Improving a minibinder against a Shimazuella EthD domain protein

The target is an EthD domain-containing protein from Shimazuella, possibly one domain of a longer chain. Its site comprises a sheet face, an edge strand available for backbone pairing, and neighbouring loops and helices.

Target sequence: MMKLEALFTVTTDKDTFKHHIHHQILPYVYKMPYIDKIELTPFFDTPNDIQEQFLEKPIHYQLALYMKEEDVRSAFASESGQELAAYLRSLGDFMTTAAGDTKVFYRWDLEQLKG

Starting binder, 84 residues: SFDYNSVSMIYKDKNGKTYTFRMIKTSDNTVYFFAKDNKTSKGITLAAFEVDDDDFDDDDLEDLFLELTDDFTDDIIERLFSGA

Predicted structure:
């Protein structure tokens, strides 16, 4: 199972981009073949007392698509996959992507190692 | 070669609520560190910074992530999500 992600980082305002998510991005995603799971995560402002000099490009939304690795090429060859890819490319610097494996830790397992 | 491009930690507080902390290197060589409240599906960005692909591998990603999350407690997590 492969996870394909888009991070949407800069926009004029969250309400305007929420409209684009629901009326452009998600309709293409729902029509794509081979997607086993879709996750959409809205992001909110980091509290000022927690954040320092590293918050230049806050995330507004994260979209994750889950599919079998062997299906990825076919999913993005579809008409809706091509339209999604074209729309994402049009966002330029407002969007970045990742595809790959995640190493998962469970905090309670790490706490046992600390003793 | 890069065996994984992200690391994740599942945190459970004393009330049984779960949170996901994650660090991911994206296609533009920016590393994002963020958290998600798994009940509300609400995320917050904790950091974002550029790296040199040749000088930042999956072991560096894991080491930095574990260092940044080592001292996380219920009180810290509550503060992270209190302003959203």
């Amino acid at each position: 199972m492969m996870k394909l992600e888009a991070l949407f980082t800069v926009t004029t305002d969250k309400d305007t981009f929420k409209h684009h998510i629901h009326h452009q991005i998600l309709p293409y995603v729902y029509k794509m073949p081979y997607i086993d799971k879709i996750e959409l995560t809205p992001f909110f402002d980091t509290p000022n007392d927690i954040q320092e000099q590293f918050l230049e490009k806050p995330i507004h939304y994260q979209l994750a698509l889950y599919m079998k690795e062997e299906d990825v090429r076919s999913a993005f060859a579809s008409e809706s996959g091509q339209e999604l890819a074209a729309y994402l490319r049009s966002l330029g610097d407002f969007m970045t992507t990742a595809a790959g494996d995640t190493k998962v830790f469970y905090r309670w397992d790490l706490e046992q190692l600390k003793g | 070669s890069f065996d994984y491009n992200s690391v994740s930690m599942i945190y459970k507080d004393k009330n049984g609520k779960t949170y996901t902390f994650r660090m991911i290197k994206t296609s533009d060589n920016t590393v994002y560190f963020f958290a998600k409240d798994n009940k509300t599906s609400k995320g917050i960005t904790l950091a974002a910074f550029e790296v040199d692909d040749d000088d930042f591998d999956d072991d560096d990603l894991e080491d930095l992530f574990l260092e940044l999350t080592d001292d996380f407690t219920d009180d810290i997590i509550e503060r992270l999500f209190s302003g959203a």

Every structure and every effect on binding described here is computed, not measured. Each candidate carries replacements in the binder and is compared with the incumbent, the best design so far, whose place it takes only if it improves on it.

The first candidate has aspartate in place of Ser27, glutamine in place of Thr45 and methionine in place of Ala48, and is predicted to bind about as well as the starting design. Met48, on the fourth strand, reaches target Leu55, Glu56 and Lys57. Gln45 gains target Phe43 but loses Thr46 and Pro58, while Asp27 gives up a hydrogen bond to target Thr97. Gains and losses may cancel.

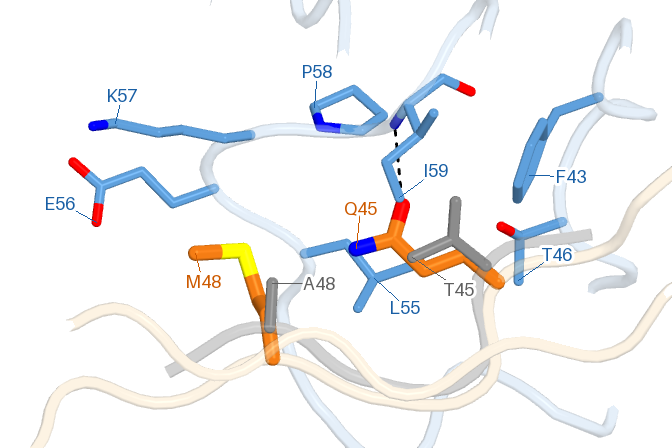
Glutamine in place of Thr45 and methionine in place of Ala48 by target Leu55 and Ile59, with old side chains gray, new ones orange and target residues blue. Only one of the repeated predictions is pictured each time, with dashes for its possible hydrogen bonds; a bond that most other predictions lack is treated as absent in the text.

With phenylalanine in place of Tyr4, aspartate in place of Asn5 and methionine in place of Ile10, predicted binding is essentially unchanged. Phe4 still rests on target Asp101 and Lys103, and Asp5 shifts a hydrogen bond from target Ala99 to Gly100. Met10 adds contact with target Trp108, but the first strand pairs with the target's edge as before.

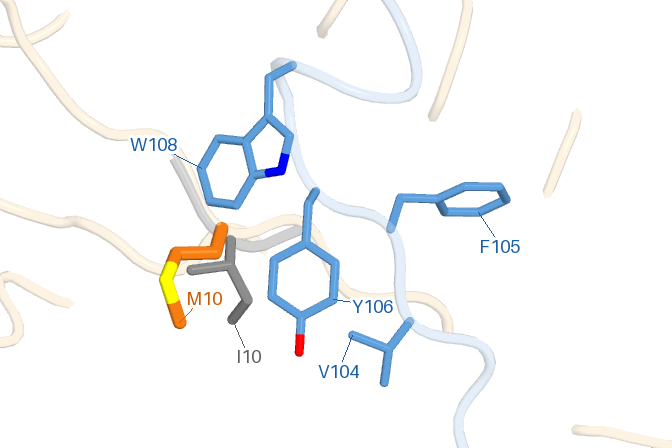
Methionine in place of Ile10 near target Tyr106 and Trp108.

Lysine in place of Asn5, lysine in place of Arg22 and glutamate in place of Phe49 also leave predicted binding about level. On the second strand, Lys22 preserves the salt bridge to target Glu5. Lys5 loses its hydrogen bonds, perhaps offset by binder Phe2 settling against target Met2 and Ala99. Position 49 makes no lasting contact either way.

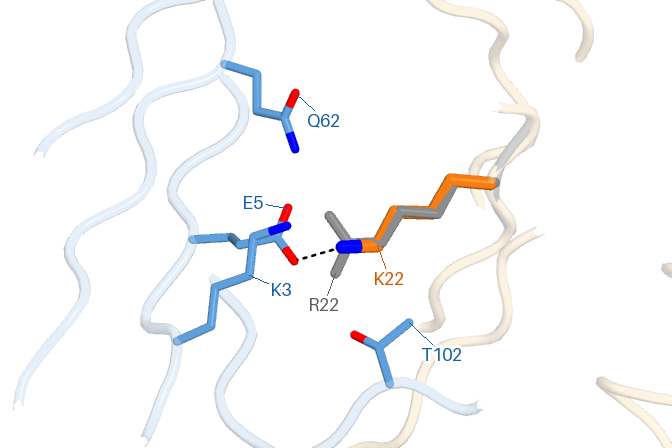
Lysine in place of Arg22 near target Lys3 and Glu5.

A candidate with glutamate in place of Val7 and isoleucine in place of Ser8 is predicted to bind worse. Both lie in the first strand. Ile8 touches target Thr102 but loses serine's backbone pairing with target Phe105, and Glu7 hardly meets the target. The shortened pairing is a plausible cause.

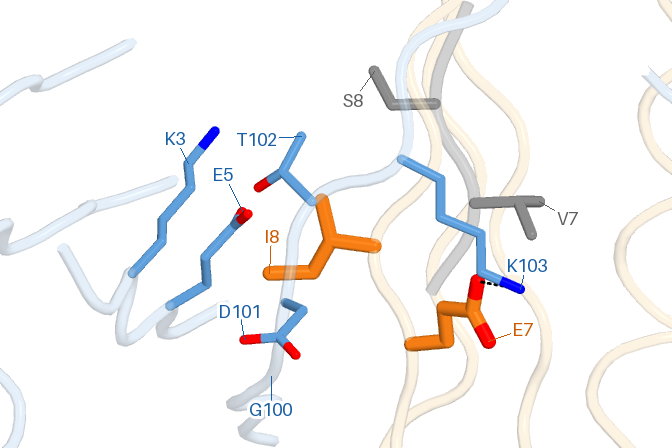
Glutamate in place of Val7 and isoleucine in place of Ser8 near target Thr102 and Lys103, with the old binder overlaid on the new pose.

Next come arginine in place of Lys12, histidine in place of Tyr32 and glutamate in place of Lys42, and the model predicts worse binding. On the third strand, tyrosine spans target Leu7, Thr9, Ile59 and Thr96, whereas the smaller histidine misses both threonines. Arg12 leaves target Trp108, while Glu42 stays on target Phe44. Lost packing may explain the decline.

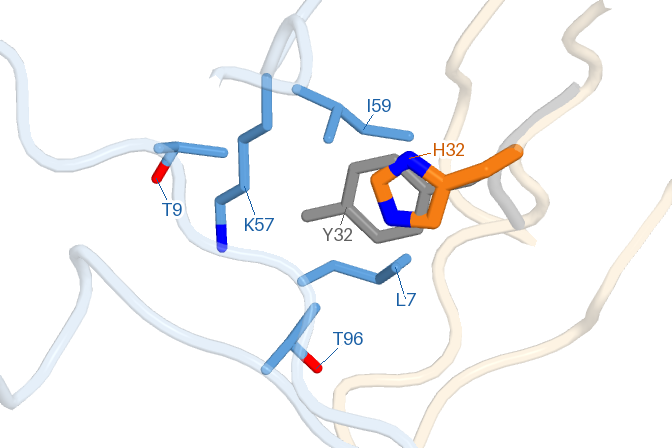
Histidine in place of Tyr32 among target Leu7, Thr9, Ile59 and Thr96.

Lysine in place of Phe34, leucine in place of Phe72 and glutamine in place of Leu80 give a candidate predicted to bind far worse. It cannot be placed reliably on the target, so its contacts are unknown. In the incumbent, Phe34 lies against target Phe43, Ile59 and Gln62, Phe72's backbone bonds to target Arg107, and Leu80 meets target Ile50. Putting charged or polar groups against these largely hydrophobic patches is probably costly.

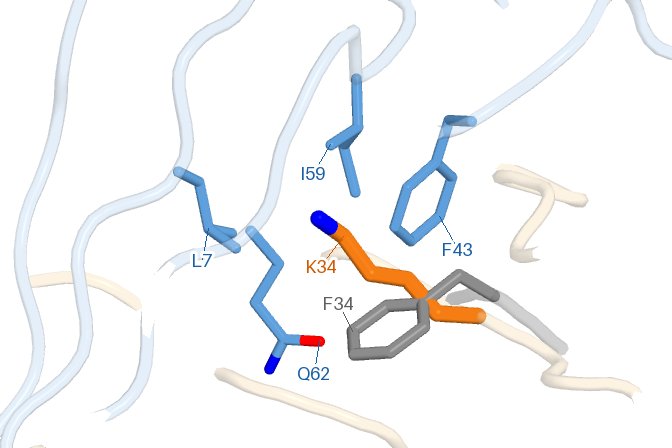
Lysine in place of Phe34 near target Phe43, Ile59 and Gln62, overlaid on the earlier design's pose.

With leucine in place of Asp28 and leucine in place of Tyr32, the prediction is for worse binding. Leu28, in a loop, touches target Thr96 but cannot make aspartate's hydrogen bond. Leu32 loses target Thr9 and Thr96, just as histidine does, suggesting that tyrosine's reach matters.

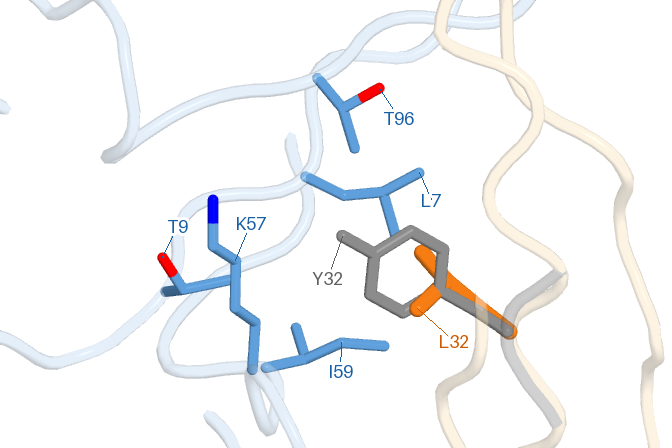
Leucine in place of Tyr32 among target Leu7, Thr9, Ile59 and Thr96.

Another candidate combines isoleucine in place of Tyr4, glutamine in place of Thr45 and arginine in place of Ala48, and is predicted to bind worse. Ile4 loses target Lys103, Gln45 trades target Pro58 for Phe43, and Arg48 brings positive charge near target Lys57. Binder Ser27 and Asp70 each lose a hydrogen bond too, so no single cause stands out.

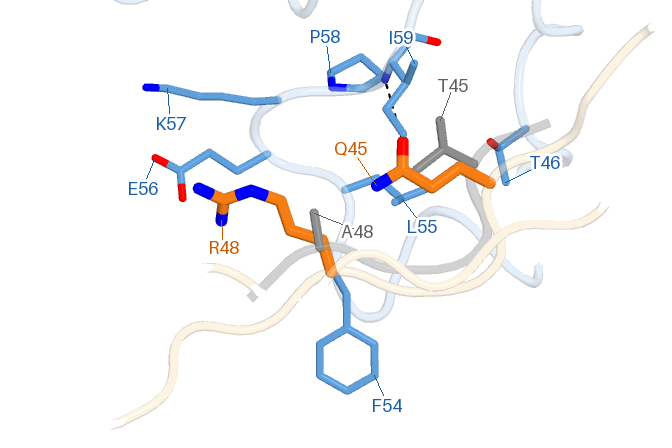
Glutamine in place of Thr45 and arginine in place of Ala48 by target Leu55, Lys57 and Pro58.

Predicted binding is far worse with aspartate in place of Val7, tyrosine in place of Ser8 and phenylalanine in place of Gly83. All three gain contacts: Asp7 with target Phe105, Tyr8 with target Thr102 and Val104, and Phe83 with target Pro47. Binder Tyr4 and Leu80 lose some packing, but the contacts explain little of so large a drop. Aspartate's poor fit to strands may contribute.

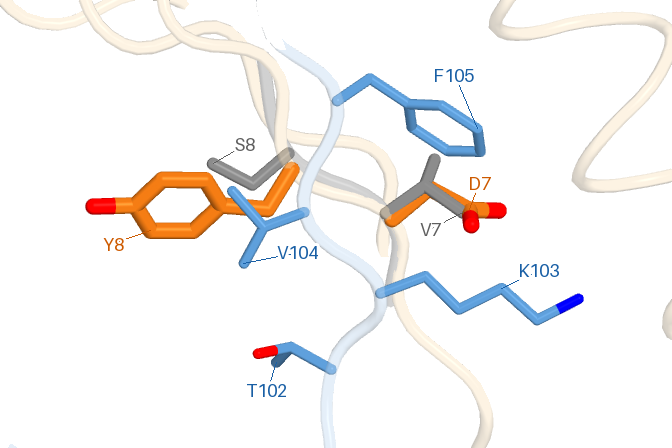
Aspartate in place of Val7 and tyrosine in place of Ser8 along target Thr102 to Phe105.

Glutamate in place of Ser8 and valine in place of Ile24 yield a candidate predicted to bind better. Glu8 keeps the backbone pairing, touches target Thr102 and forms a salt bridge with target Lys3, possibly easing that lysine's repulsion of binder Arg22. Val24 contacts target Glu5 rather than Ala98, and binder Lys36 gains a salt bridge to target Glu39. Both replacements enter the new incumbent.

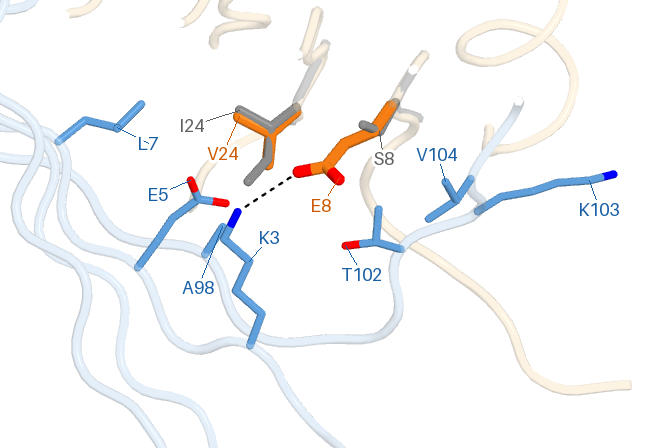
Glutamate in place of Ser8 and valine in place of Ile24 near target Lys3, Glu5 and Thr102.

Serine in place of Glu8, together with leucine in place of Arg22, is predicted to bind worse than this incumbent. The salt bridges to target Lys3 and Glu5 both vanish, along with arginine's hydrogen bond to target Thr102. Complementary charges seem to suit this patch, though their separate contributions are unresolved.

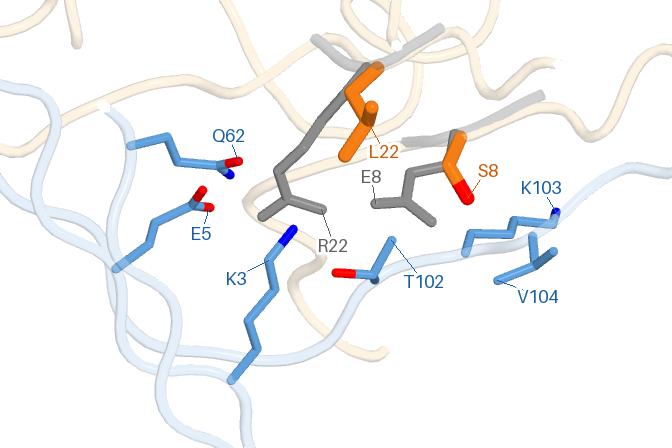
Serine in place of Glu8 and leucine in place of Arg22 near target Lys3 and Glu5.

A candidate bearing isoleucine in place of Tyr4, leucine in place of Met9 and arginine in place of Ala48 is predicted to bind better. Where methionine touches only target Arg107, Leu9 also lies against the aromatic Phe105 and Tyr106. Ile4 again loses target Lys103, and Arg48 rests on target Lys57 despite their like charges. Because Ile4 and Arg48 also occur in an earlier losing candidate, Leu9 is the likeliest contributor, although the other residues differ too. All three are carried forward.

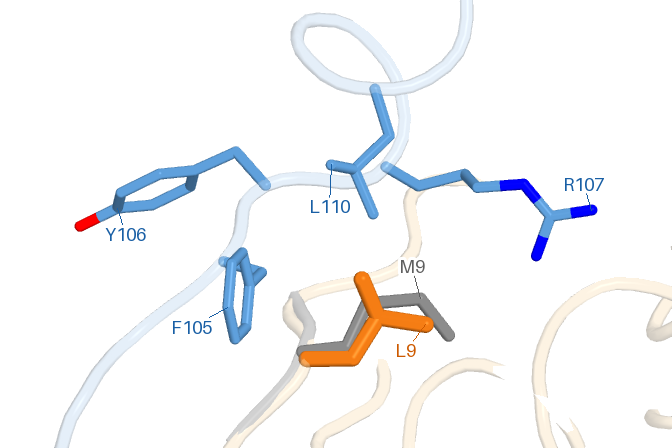
Leucine in place of Met9 by target Phe105, Tyr106 and Arg107.

With glutamate in place of Leu9, lysine in place of Arg22 and alanine in place of Val24, predicted binding becomes far worse. Glu9 forms a salt bridge with target Arg107 but loses Tyr106 and sets a charge against Phe105. Lys22 keeps its bridge to target Glu5 but loses Thr102, and Ala24 scarcely reaches the target. The added bridge apparently cannot make up for these losses.

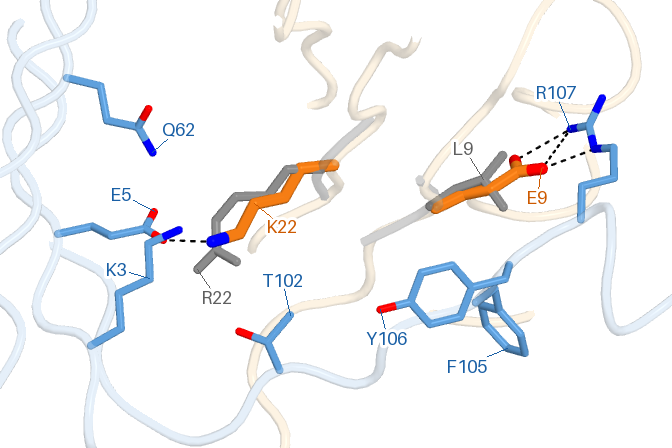
Glutamate in place of Leu9 and lysine in place of Arg22 near target Glu5, Phe105 and Arg107.

Tyrosine in place of Glu8 and aspartate in place of Phe72 are together predicted to bind far worse. Tyr8 gains target Val104 but forfeits the salt bridge to Lys3. Asp72 loses the backbone bond to target Arg107, and removing the aromatic ring may also unsettle the binder's fold.

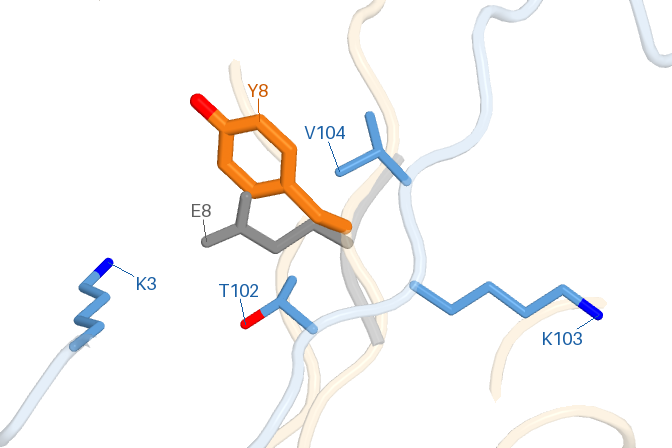
Tyrosine in place of Glu8 near target Lys3 and Val104.

The model predicts worse binding for valine in place of Ile10, valine in place of Thr18 and tyrosine in place of Lys42. The shorter Val10 loses target Trp108, Val18 makes no lasting contact, and Tyr42 adds target Pro42. Binder Thr69, Asp70 and Phe72 all lose backbone bonds to target Arg107, which suggests a loosening of that end of the interface.

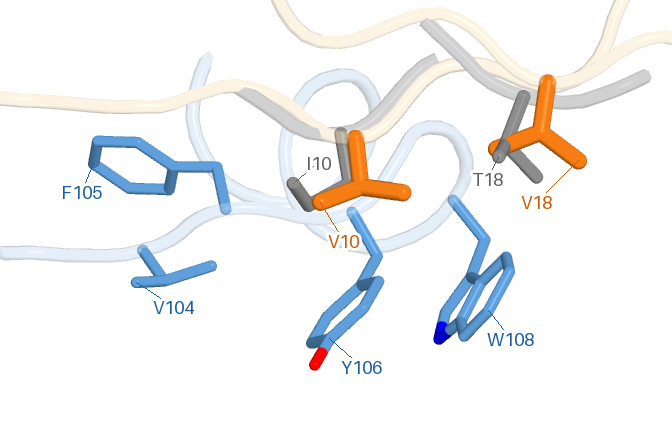
Valine in place of Ile10 and valine in place of Thr18, shown with target Tyr106 and Trp108.

A candidate with histidine in place of Asn5, phenylalanine in place of Tyr11 and valine in place of Phe65 is predicted to bind worse. His5 loses asparagine's hydrogen bond to target Ala99, while Phe11 still meets target Arg107. Val65 is out of contact, and its helix neighbours Glu62 and Leu66 lose packing on target Lys103 and Phe105, respectively. The smaller residue may let the helix shift.

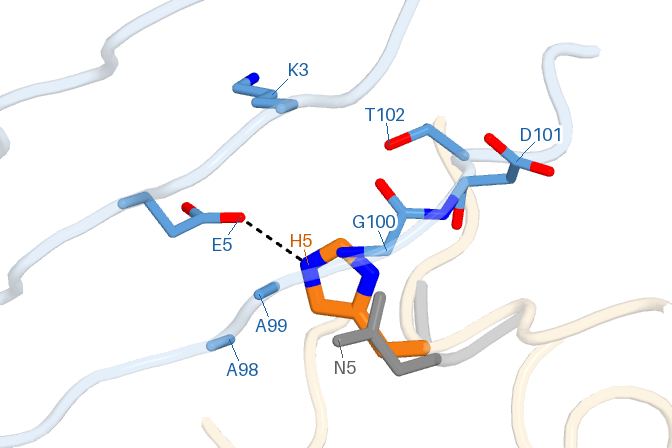
Histidine in place of Asn5 by target Ala99, Gly100 and Asp101.

Valine in place of Asn5, arginine in place of Lys36 and valine in place of Ile44 result in worse predicted binding. Arg36 keeps the bridge to target Glu39, and Val44 trades target Pro47 for Phe44. Val5 cannot hydrogen bond through its side chain to target Ala99. That may matter, although the earlier Lys5 candidate loses this bond without a net penalty.

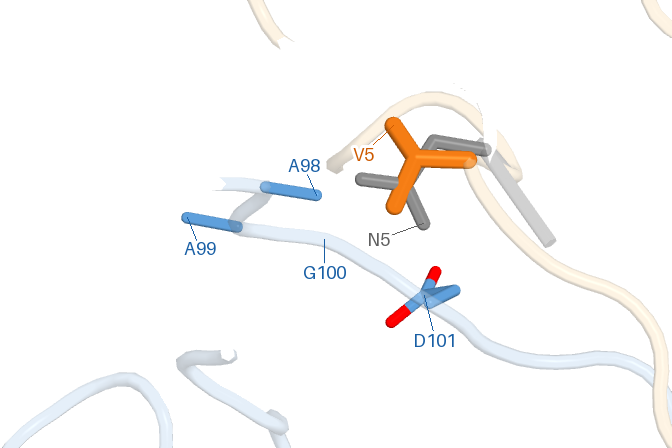
Valine in place of Asn5 by target Ala99, Gly100 and Asp101.

The best design overall is the remaining incumbent, with Ile4, Glu8, Leu9, Val24 and Arg48. It is predicted to bind far better than the start, in a confidently modelled complex.

Final binder: SFDINSVELIYKDKNGKTYTFRMVKTSDNTVYFFAKDNKTSKGITLARFEVDDDDFDDDDLEDLFLELTDDFTDDIIERLFSGA

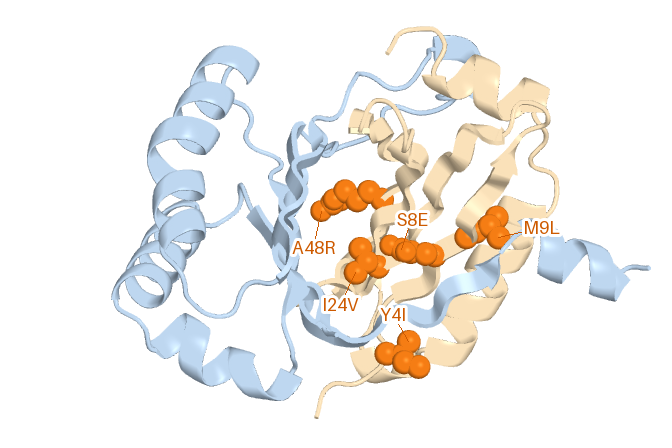
The final complex, with the target pale blue, the binder pale orange and side chains that differ from the start as orange spheres.

The predictions favor a binder whose residues 3 to 10 pair with the target backbone from Asp101 to Arg107. They favor glutamate at binder position 8 and a positive residue at 22, opposite target Lys3 and Glu5. Hydrophobic side chains suit position 9, beside target Phe105 and Tyr106, and position 10, where the chain should reach target Trp108. The binder's aromatic Tyr32 and Phe34 cover the patch around target Leu7, Phe43 and Ile59, while its Thr69, Asp70 and Phe72 offer backbone bonds to target Arg107.

Since replacements always come in groups, the cautions are inferences. In the binder, the predictions argue against acidic residues at 7 or 9, isoleucine or tyrosine at 8, smaller side chains at 32, and replacing Phe34 or Phe72. Extra contacts alone, even a salt bridge, do not ensure better predicted binding.